# Antibody Fv design against diphthamide biosynthesis protein 3

The target was diphthamide biosynthesis protein 3 from Bacillariophyta.

Target sequence: MSIYEEIEIEDMTFDPDELIYTYPCPCGDKFRITLEELWDGEDIAKCPSCTLRIAVIFDEEDLPELPPDEDEEEEEEPAEELQTKMQTLKESNRIKQATIQVAALFVQLELLQTMLFQHLVERWTTNCRGTRQ

Starting Fv, numbered sequentially along each chain: VH: EVQLVESGGGLVQPGGSLRLSCAASGFKSRSGKMHWVRQAPGKGLEWVASIWLTTGDESYADSVKGRFTISADTSKNTAYLQMNSLRAEDTAVYYCARQRFVKIPSGSVGRIDYWGQGTLVTVSS VL: DIQMTQSPSSLSASVGDRVTITCRASQSISNKLAWYQQKPGKAPKLLIYSASILASGVPSRFSGSRSGTDFTLTISSLQPEDFATYYCQQQFKSPSTFGQGTKVEIK

The two are predicted to dock like this:
């Protein structure tokens, strides 16, 4: 299944009530993709009346924000949420440093395992060959 | 209170069919994405299928493509999984789950924070 | 399909220990990774989403991080209620895929 055309999101029509981007299809209907689909990483708009598809070109940073979810409005308080986000960002930086150290340790462990195996092989072969002296 | 309840599991012979239901209650929004995730006995989680509630756009794992069909009836707040041509390897607990979007500093992100209790499907001769 | 390689497959630790579980993606998935906790006979429970953001009601001893395609779940001080199986999941590209799971046992 191939892409009929690649379209910049700026050339699509946005319906702010339905949160849907549309673009005219040769069949007479419209390609569509929702704002939710775009935020979830989808980039293929489909026509409901035919099998044509378009690729939507966009940067996530340029997408409009999703409006508040009615269910989400009951979860968190803004002040606590801001403080939590600040703490999460601080923890993310600390975790990034720790993750780099863990990844480095993992690489070192793999290298040590490789070097140990090579050392054992070399010791085995040296013992077999070097016993004459 | 938000709740997902699966039903329709049971014992079926290979080649048979079953239809699972996932009844949702307490959700104000009718948007988002519904998922089916299964877990074979003693095994890990496997994503099976998902559907976008607004558009009806479907996605399937390769292991179930052509055999399973996900659907949703938003007027009943219920998602379905029609399972045909069942095989022994389809034996699992089937969970339905709902993905919602939350705001973060870099935009919006989906998270799957509501899960049903699961319904057992056993495919055995 | 994106493969999620989770390690270790199991571990034993004592209450108070720092526990680290890793997940490696077979390709870039940005930060679109979630961590789940599952206890026997129960549905999975979301712990972490977007690689590092704690879900509501999850204790602060849980944290997540990303380095490239390597993702880490850390429990800073293991508690008896943390005895469970942990899964990562990528939500970057269909089909969504899970790691094989890590069973955490208390010594």
């Amino acid at each position: 299944m191939s892409i009929y055309e690649e379209i910049e999101i700026e050339d699509m029509t946005f319906d702010p009530d339905e949160l849907i981007y549309t673009y005219p299809c040769p069949c007479g209907d419209k390609f569509r993709i929702t704002l939710e689909e775009l935020w979830d990483g989808e980039d293929i708009a489909k026509c409901p009346s035919c099998t044509l598809r378009i690729a939507v070109i966009f940067d996530e940073e340029d997408l409009p924000e999703l409006p508040p979810d009615e269910d989400e409005e009951e979860e968190e308080e803004p002040a606590e949420e801001l403080q939590t986000k600040m703490q999460t960002l601080k923890e993310s930086n600390r975790i990034k440093q720790a993750t780099i150290q863990v990844a480095a340790l993992f690489v070192q462990l793999e290298l040590l395992q490789t070097m140990l195996f090579q050392h054992l092989v070399e010791r085995w072969t040296t013992n077999c060959r070097g016993t004459r002296q | 209170e938000v709740q997902l309840v699966e039903s329709g599991g049971g014992l079926v012979q290979p080649g048979g069919s079953l239809r699972l239901s996932c009844a949702a209650s307490g959700f104000k929004s009718r948007s988002g994405k519904m998922h089916w995730v299964r877990q074979a006995p003693g095994k890990g989680l496997e994503w099976v299928a998902s559907i976008w509630l607004t558009t009806g756009d479907e996605s399937y794992a390769d292991s179930v493509k052509g055999r399973f069909t996900i659907s949703a009836d938003t007027s009943k707040n219920t998602a379905y999984l029609q399972m045909n041509s069942l095989r022994a390897e389809d034996t699992a607990v089937y969970y339905c789950a709902r993905q919602r979007f939350v705001k973060i500093p870099s935009g919006s992100v989906g998270r799957i924070d509501y899960w049903g209790q699961g319904t057992l499907v056993t495919v055995s001769s | 399909d994106i493969q999620m390689t989770q390690s270790p497959s199991s571990l034993s630790a004592s209450v108070g220990d720092r526990v680290t579980i890793t997940c490696r993606a077979s390709q870039s998935i940005s930060n679109k990774l979630a961590w789940y906790q599952q206890k026997p006979g129960k549905a999975p429970k979301l712990l972490i989403y977007s690689a590092s953001i704690l879900a509501s009601g999850v204790p602060s001893r849980f944290s997540g991080s990303r380095s490239g395609t390597d993702f880490t779940l850390t429990i800073s001080s293991l508690q008896p209620e943390d005895f469970a199986t942990y899964y990562c999941q990528q939500q970057f590209k269909s089909p969504s895929t899970f790691g094989q799971g890590t069973k955490v046992e208390i010594k």

All structures and binding outcomes here are computational predictions, and none was measured.

## Candidate 1

Arginine in place of VH Ser31, in CDR-H1, was expected to enhance affinity. Serine had only hydrogen-bonded to target Glu36. In a shifted pose, arginine packed against the target's Leu19 and Glu36 and hydrogen-bonded to its Pro67 backbone, so longer reach probably helped. Target Asp69 traded a salt bridge with VH Arg100 for a hydrogen bond with VH Ser29. The swap was kept.

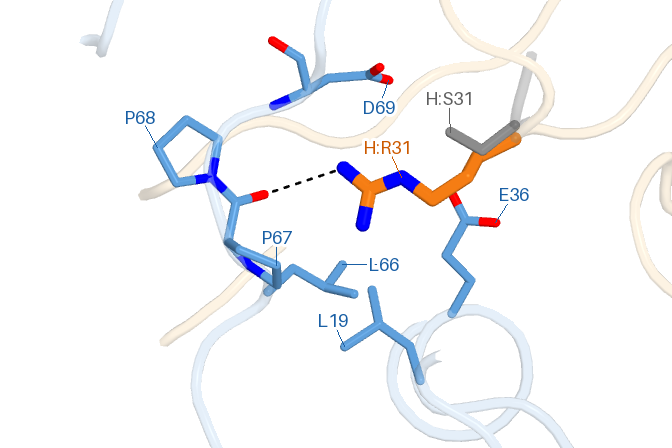
Arginine (orange) in place of VH Ser31 (gray), with target residues in blue, including Leu19, Glu36 and Pro67. Here and below, any dashes link polar atoms that lie close in one sampled model; a bond that most other predictions lack is treated as absent in the text.

## Candidate 2

Glutamine in place of VL Ala55, in CDR-L2, scored level with the best design so far. Neither residue held a steady contact with the target, and alanine stayed.

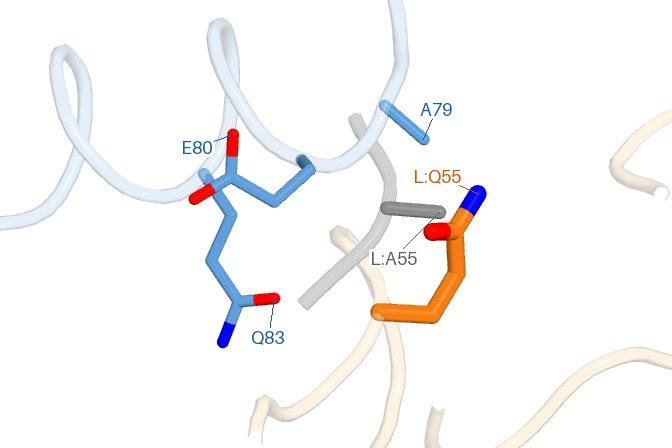
Glutamine in place of VL Ala55, with target Ala79, Glu80 and Gln83.

## Candidate 3

With asparagine in place of VH Arg31, the candidate scored below the best design so far. The shorter, neutral side chain only grazed target Glu36, giving up the contacts with target Leu19 and Pro67, which likely explained the drop. As the pose moved, VH Lys28 gained packing on target Glu70, but VH Ser29 lost its bond to target Asp69. Arginine stayed.

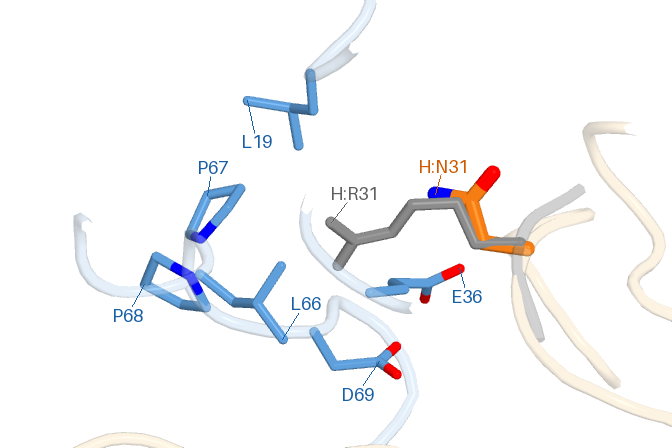
Asparagine in place of VH Arg31, with target Leu19, Glu36 and Pro67.

## Candidate 4

Histidine in place of VH Ser108 (CDR-H3) and arginine in place of VL Lys32 (CDR-L1) were together expected to enhance affinity. Histidine retained serine's packing on target Trp39 and Leu66, and added hydrogen bonds to the target's Glu65 and Leu66 backbone. Arginine preserved lysine's salt bridge to target Glu60 and bond to the Trp39 backbone, while also packing on target Asp40 and bonding to its backbone. VH Arg31 gained a salt bridge to target Glu36.

Both new side chains offered more hydrogen-bond donors to an oxygen-rich surface, though their contributions could not be separated. Both were carried forward.

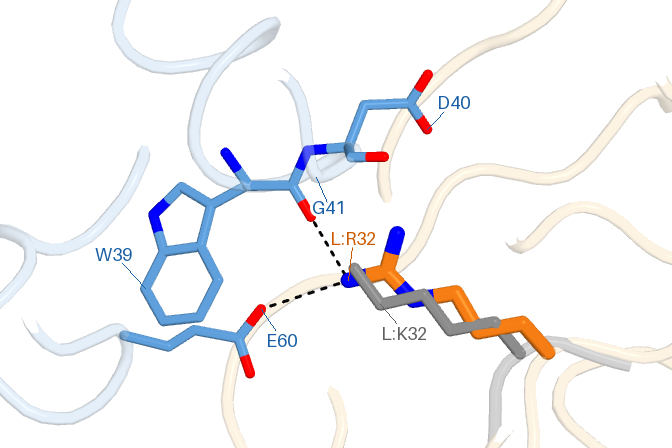
Arginine in place of VL Lys32, with target Trp39, Asp40 and Glu60.

## Candidate 5

Leucine in place of VH Phe27, in CDR-H1, left predicted affinity about unchanged. Either side chain merely brushed target Asp71, and phenylalanine was retained.

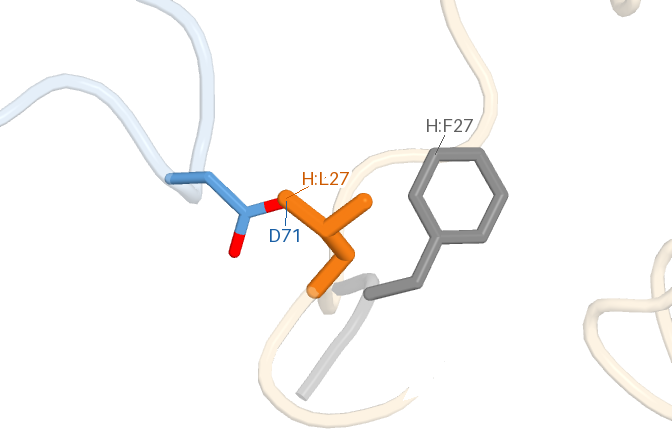
Leucine in place of VH Phe27 beside target Asp71, with the old binder overlaid on the new pose.

## Candidate 6

Glycine in place of VH Phe101, in CDR-H3, was expected to reduce affinity. The ring had rested on target Glu36, Trp39, Asp40 and Leu66, whereas glycine only skimmed Glu36 and Asp69. The pose shifted, separating VH Arg31 from its packing on target Leu19 and bridge to Glu36, and breaking the VH Lys103 bridge to target Glu65.

VH Val102 now packed on target Leu66 and VH Arg111 paired with target Glu72, but these apparently could not replace the missing hydrophobic bulk. The swap was dropped.

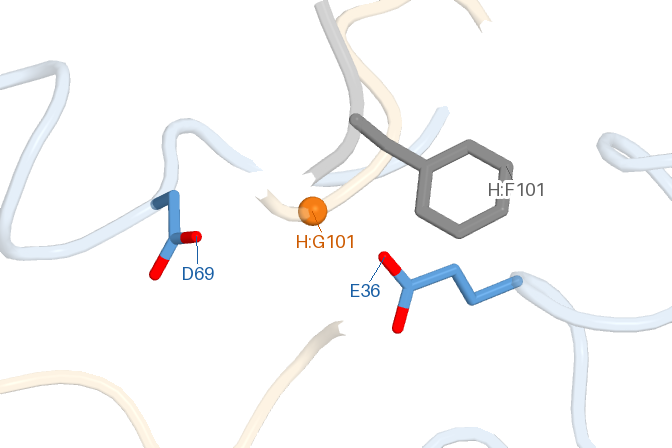
Glycine in place of VH Phe101 near target Glu36 and Asp69, with the old binder overlaid on the new pose.

## Candidate 7

Histidine in place of VH Thr55, in CDR-H2, scored about even with the best design so far. Packing and a backbone hydrogen bond with target Arg32 gave way to packing on target Thr34 and Glu37, with a hydrogen bond to the latter. VH Asp57 paired with target Lys46 but neared the like-charged Glu42, and VH Arg31 lost its Leu19 packing and Glu36 bridge on the target. Gains and losses seemed to cancel, and threonine stayed.

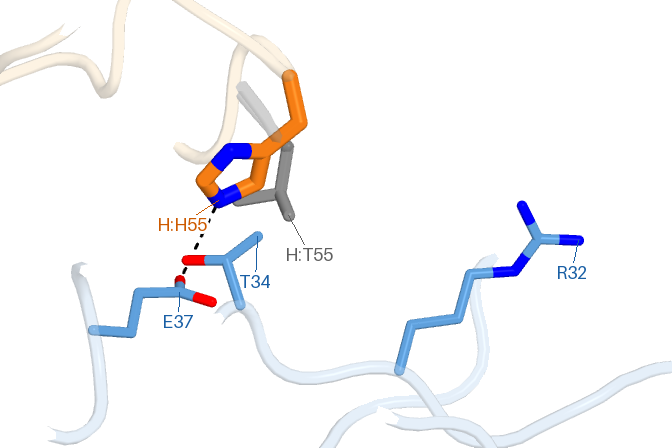
Histidine in place of VH Thr55, with target Arg32, Thr34 and Glu37.

## Candidate 8

Alanine in place of VL Ser56, in CDR-L2, made no clear difference to predicted affinity. Serine's faint contact with target Glu75 disappeared, evidently at little cost. The swap was not kept.

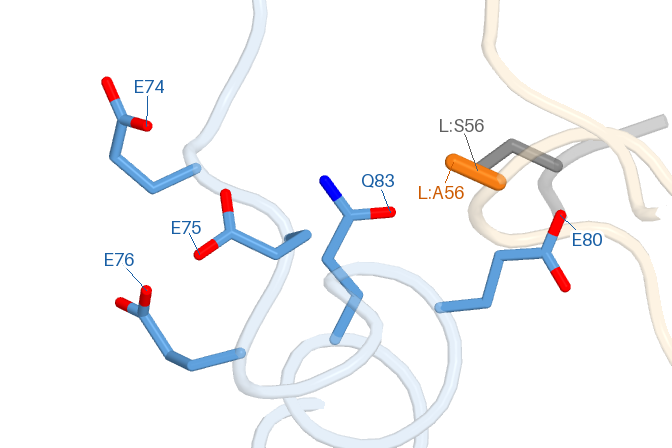
Alanine in place of VL Ser56, with target Glu74, Glu75 and Glu76.

## Candidate 9

Isoleucine in place of VH Thr54, in CDR-H2, scored above the best design so far. Threonine had packed on target Ile20 and Thr34, and isoleucine packed on Thr34 alone, while VH Arg100 gained packing on target Asp71. A more hydrophobic side chain may have suited this strand surface, but the contacts did not clearly explain the gain. Isoleucine was carried forward.

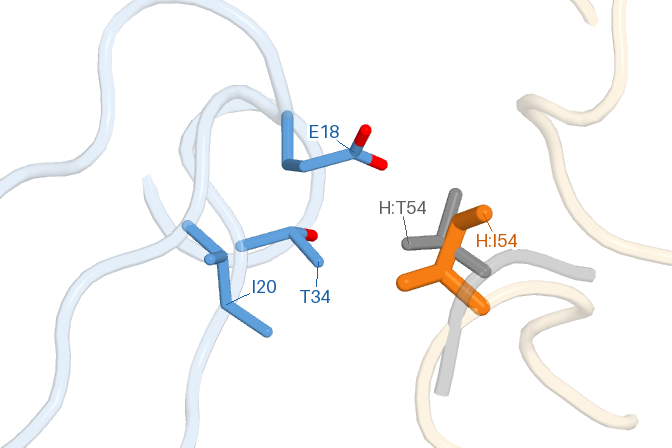
Isoleucine in place of VH Thr54, with target Glu18, Ile20 and Thr34.

## Candidate 10

Serine in place of VH Arg31 and threonine in place of VH Ile54, both starting residues, were expected to reduce affinity. By now arginine had packed on target Leu19, Glu36 and Asp69, formed salt bridges to both acids and bonded to the Pro67 backbone. Serine offered just a hydrogen bond to Glu36, while threonine packed on target Thr34 as isoleucine had. VH Arg100 bridged to target Asp69 in the altered pose. The result agreed with candidates 1 and 9, and neither reversal was kept.

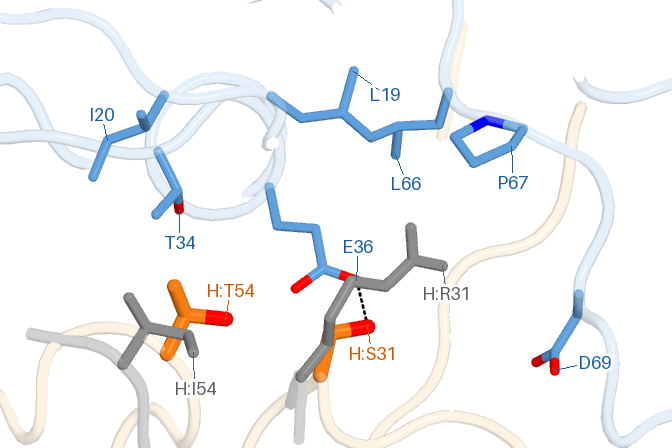
Serine in place of VH Arg31 and threonine in place of VH Ile54, with target Leu19, Thr34, Glu36 and Asp69.

## Candidate 11

For arginine in place of VH Lys33, in CDR-H1, expected affinity held steady. Both formed a salt bridge with target Asp40, on which VL Arg32 also gained packing. Either positive side chain seemed sufficient, and lysine remained.

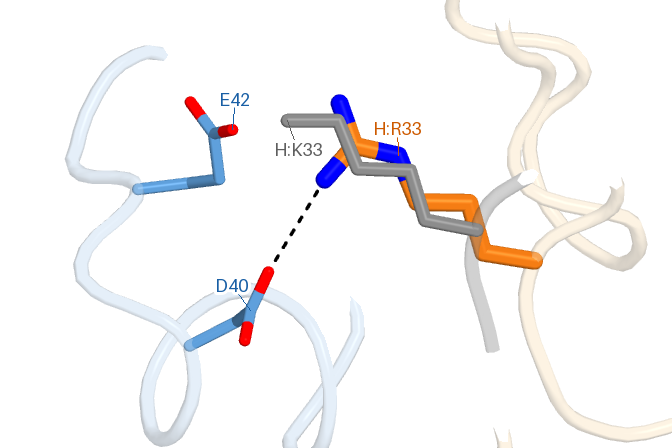
Arginine in place of VH Lys33, with target Asp40 and Glu42.

## Candidate 12

Aspartate in place of VH Arg31, with glutamate in place of VH Asp57 in CDR-H2, scored far below the best design so far. Aspartate lost arginine's salt bridges and pressed a negative charge against target Glu36. Glutamate, by contrast, exchanged an unfavorable approach to target Glu37 for packing and a salt bridge with target Lys46. The pose changed, and VH Arg100 traded a bond to the target's Asp71 backbone for a bridge to Asp69.

Charge reversal at VH position 31 was the likelier cause, although neither swap was tested alone. Both were discarded.

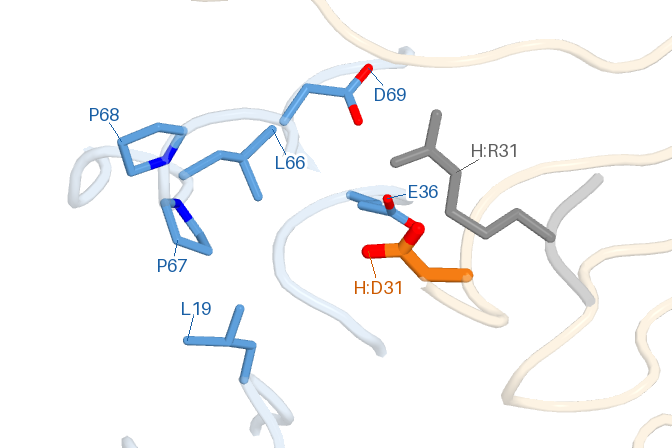
Aspartate in place of VH Arg31, with target Leu19, Glu36 and Asp69.

## Candidate 13

Tyrosine in place of VL Ser94, in CDR-L3, scored much the same as the best design so far. Serine had no lasting target contact, whereas tyrosine packed on and hydrogen-bonded to target Glu42. VH Trp52 also bonded to Glu42 as the pose shifted. The contacts did not explain the lack of benefit, and serine stayed.

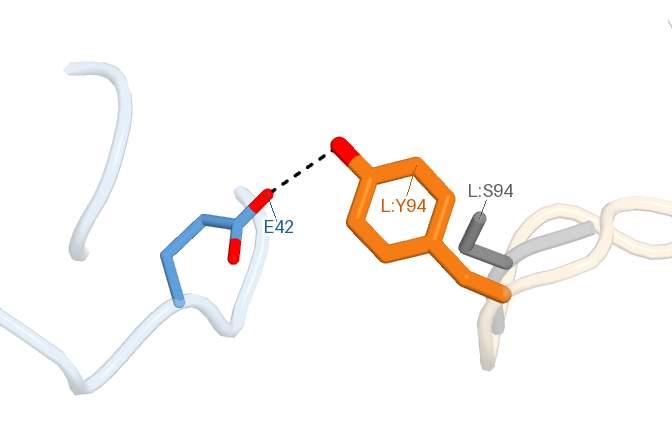
Tyrosine in place of VL Ser94, with target Glu42.

## Candidate 14

Lysine in place of VH Arg31 and tyrosine in place of VH Phe101 were jointly expected to reduce affinity. Despite its charge, lysine made only glancing contact with target Leu19 and Glu36. Tyrosine added a hydrogen bond to target Asp40 and still packed on Glu36, Asp40 and Leu66, but left Trp39. In the shifted pose, VH Arg100 moved from target Asp71 to Asp69.

Arginine's broad guanidinium group may have mattered beyond its charge, but tyrosine could also have contributed to the decline. Neither swap was kept.

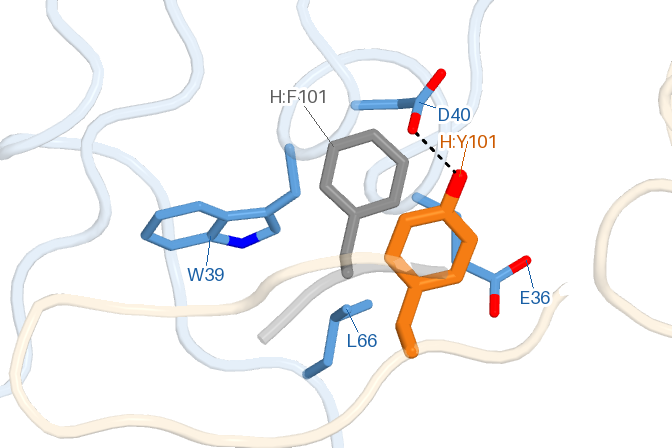
Tyrosine in place of VH Phe101, with target Glu36, Trp39, Asp40 and Leu66.

## Candidate 15

Serine in place of VH Asp57 and isoleucine in place of VH Phe101 scored above the best design so far. Serine removed the negative charge near target Glu37 and hydrogen-bonded to target Lys46. Isoleucine packed on target Glu36, Asp40 and Leu66, though not Trp39. VH Lys33 gained a bridge to target Glu42, and VH Ser29 packed on target Asp69. VH Arg31 gained target Leu66 but lost its Leu19 packing and Glu36 bridge, and VH Arg100 lost its bond to the target's Asp71 backbone.

Less repulsion with preserved hydrophobic packing was a plausible explanation, though neither swap could be credited alone. Both were kept.

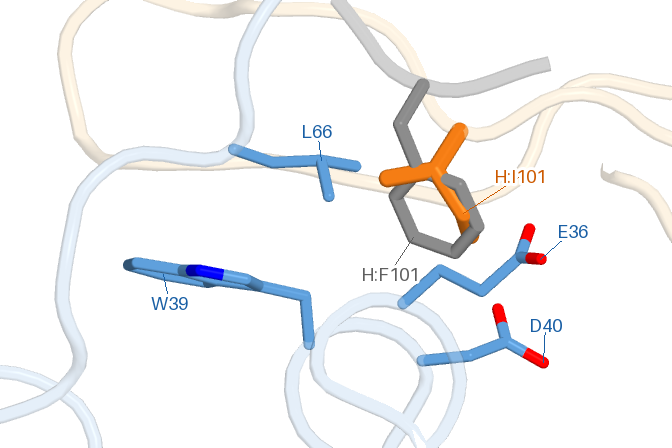
Isoleucine in place of VH Phe101, with target Glu36, Trp39, Asp40 and Leu66.

## Final design

Candidate 15 was the overall best, scoring far above the start with a confidently predicted interface. It carried VH Arg31, Ile54, Ser57, Ile101 and His108, plus VL Arg32.

Final sequence: VH: EVQLVESGGGLVQPGGSLRLSCAASGFKSRRGKMHWVRQAPGKGLEWVASIWLITGSESYADSVKGRFTISADTSKNTAYLQMNSLRAEDTAVYYCARQRIVKIPSGHVGRIDYWGQGTLVTVSS VL: DIQMTQSPSSLSASVGDRVTITCRASQSISNRLAWYQQKPGKAPKLLIYSASILASGVPSRFSGSRSGTDFTLTISSLQPEDFATYYCQQQFKSPSTFGQGTKVEIK

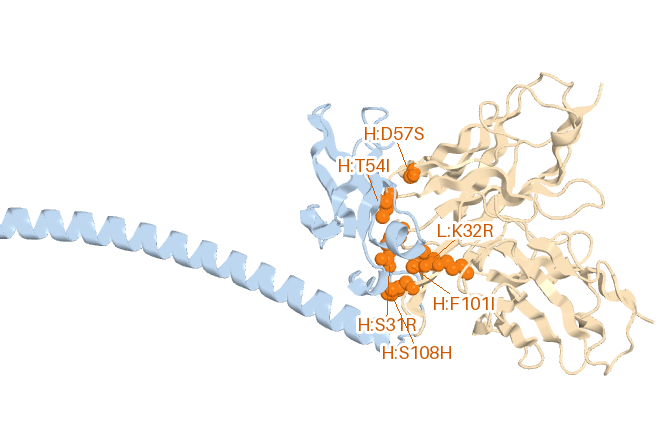
The final complex, with the target in pale blue, the binder in pale orange and side chains that differ from the start as orange spheres.

## What this target wants from a binder

The predictions favored positive charges and hydrogen-bond donors facing the target's Glu36–Asp40 helix and acidic Glu65–Asp71 loop. The clearest preference was for arginine at VH 31, spanning the two. Lysine or arginine served at VH 33 opposite target Asp40, while VH Arg100 and Lys103 paired with the loop's acids. VH His108 and VL Arg32, favored as a pair, added bonds to the target backbone.

Packing came from VH Trp52 against the helix, isoleucine at VH 54 against target Thr34, and a sizeable hydrophobic residue at VH 101 between the helix and target Leu66. There, phenylalanine served, as did isoleucine when accompanied by neutral serine at VH 57.

The predictions argued against shortening VH Arg31, against stripping the side chain from VH 101 and, most strongly though from a paired swap, against an acid at VH 31. The swaps tried at VH 27 and 55 and at VL 55, 56 and 94 offered no predicted advantage.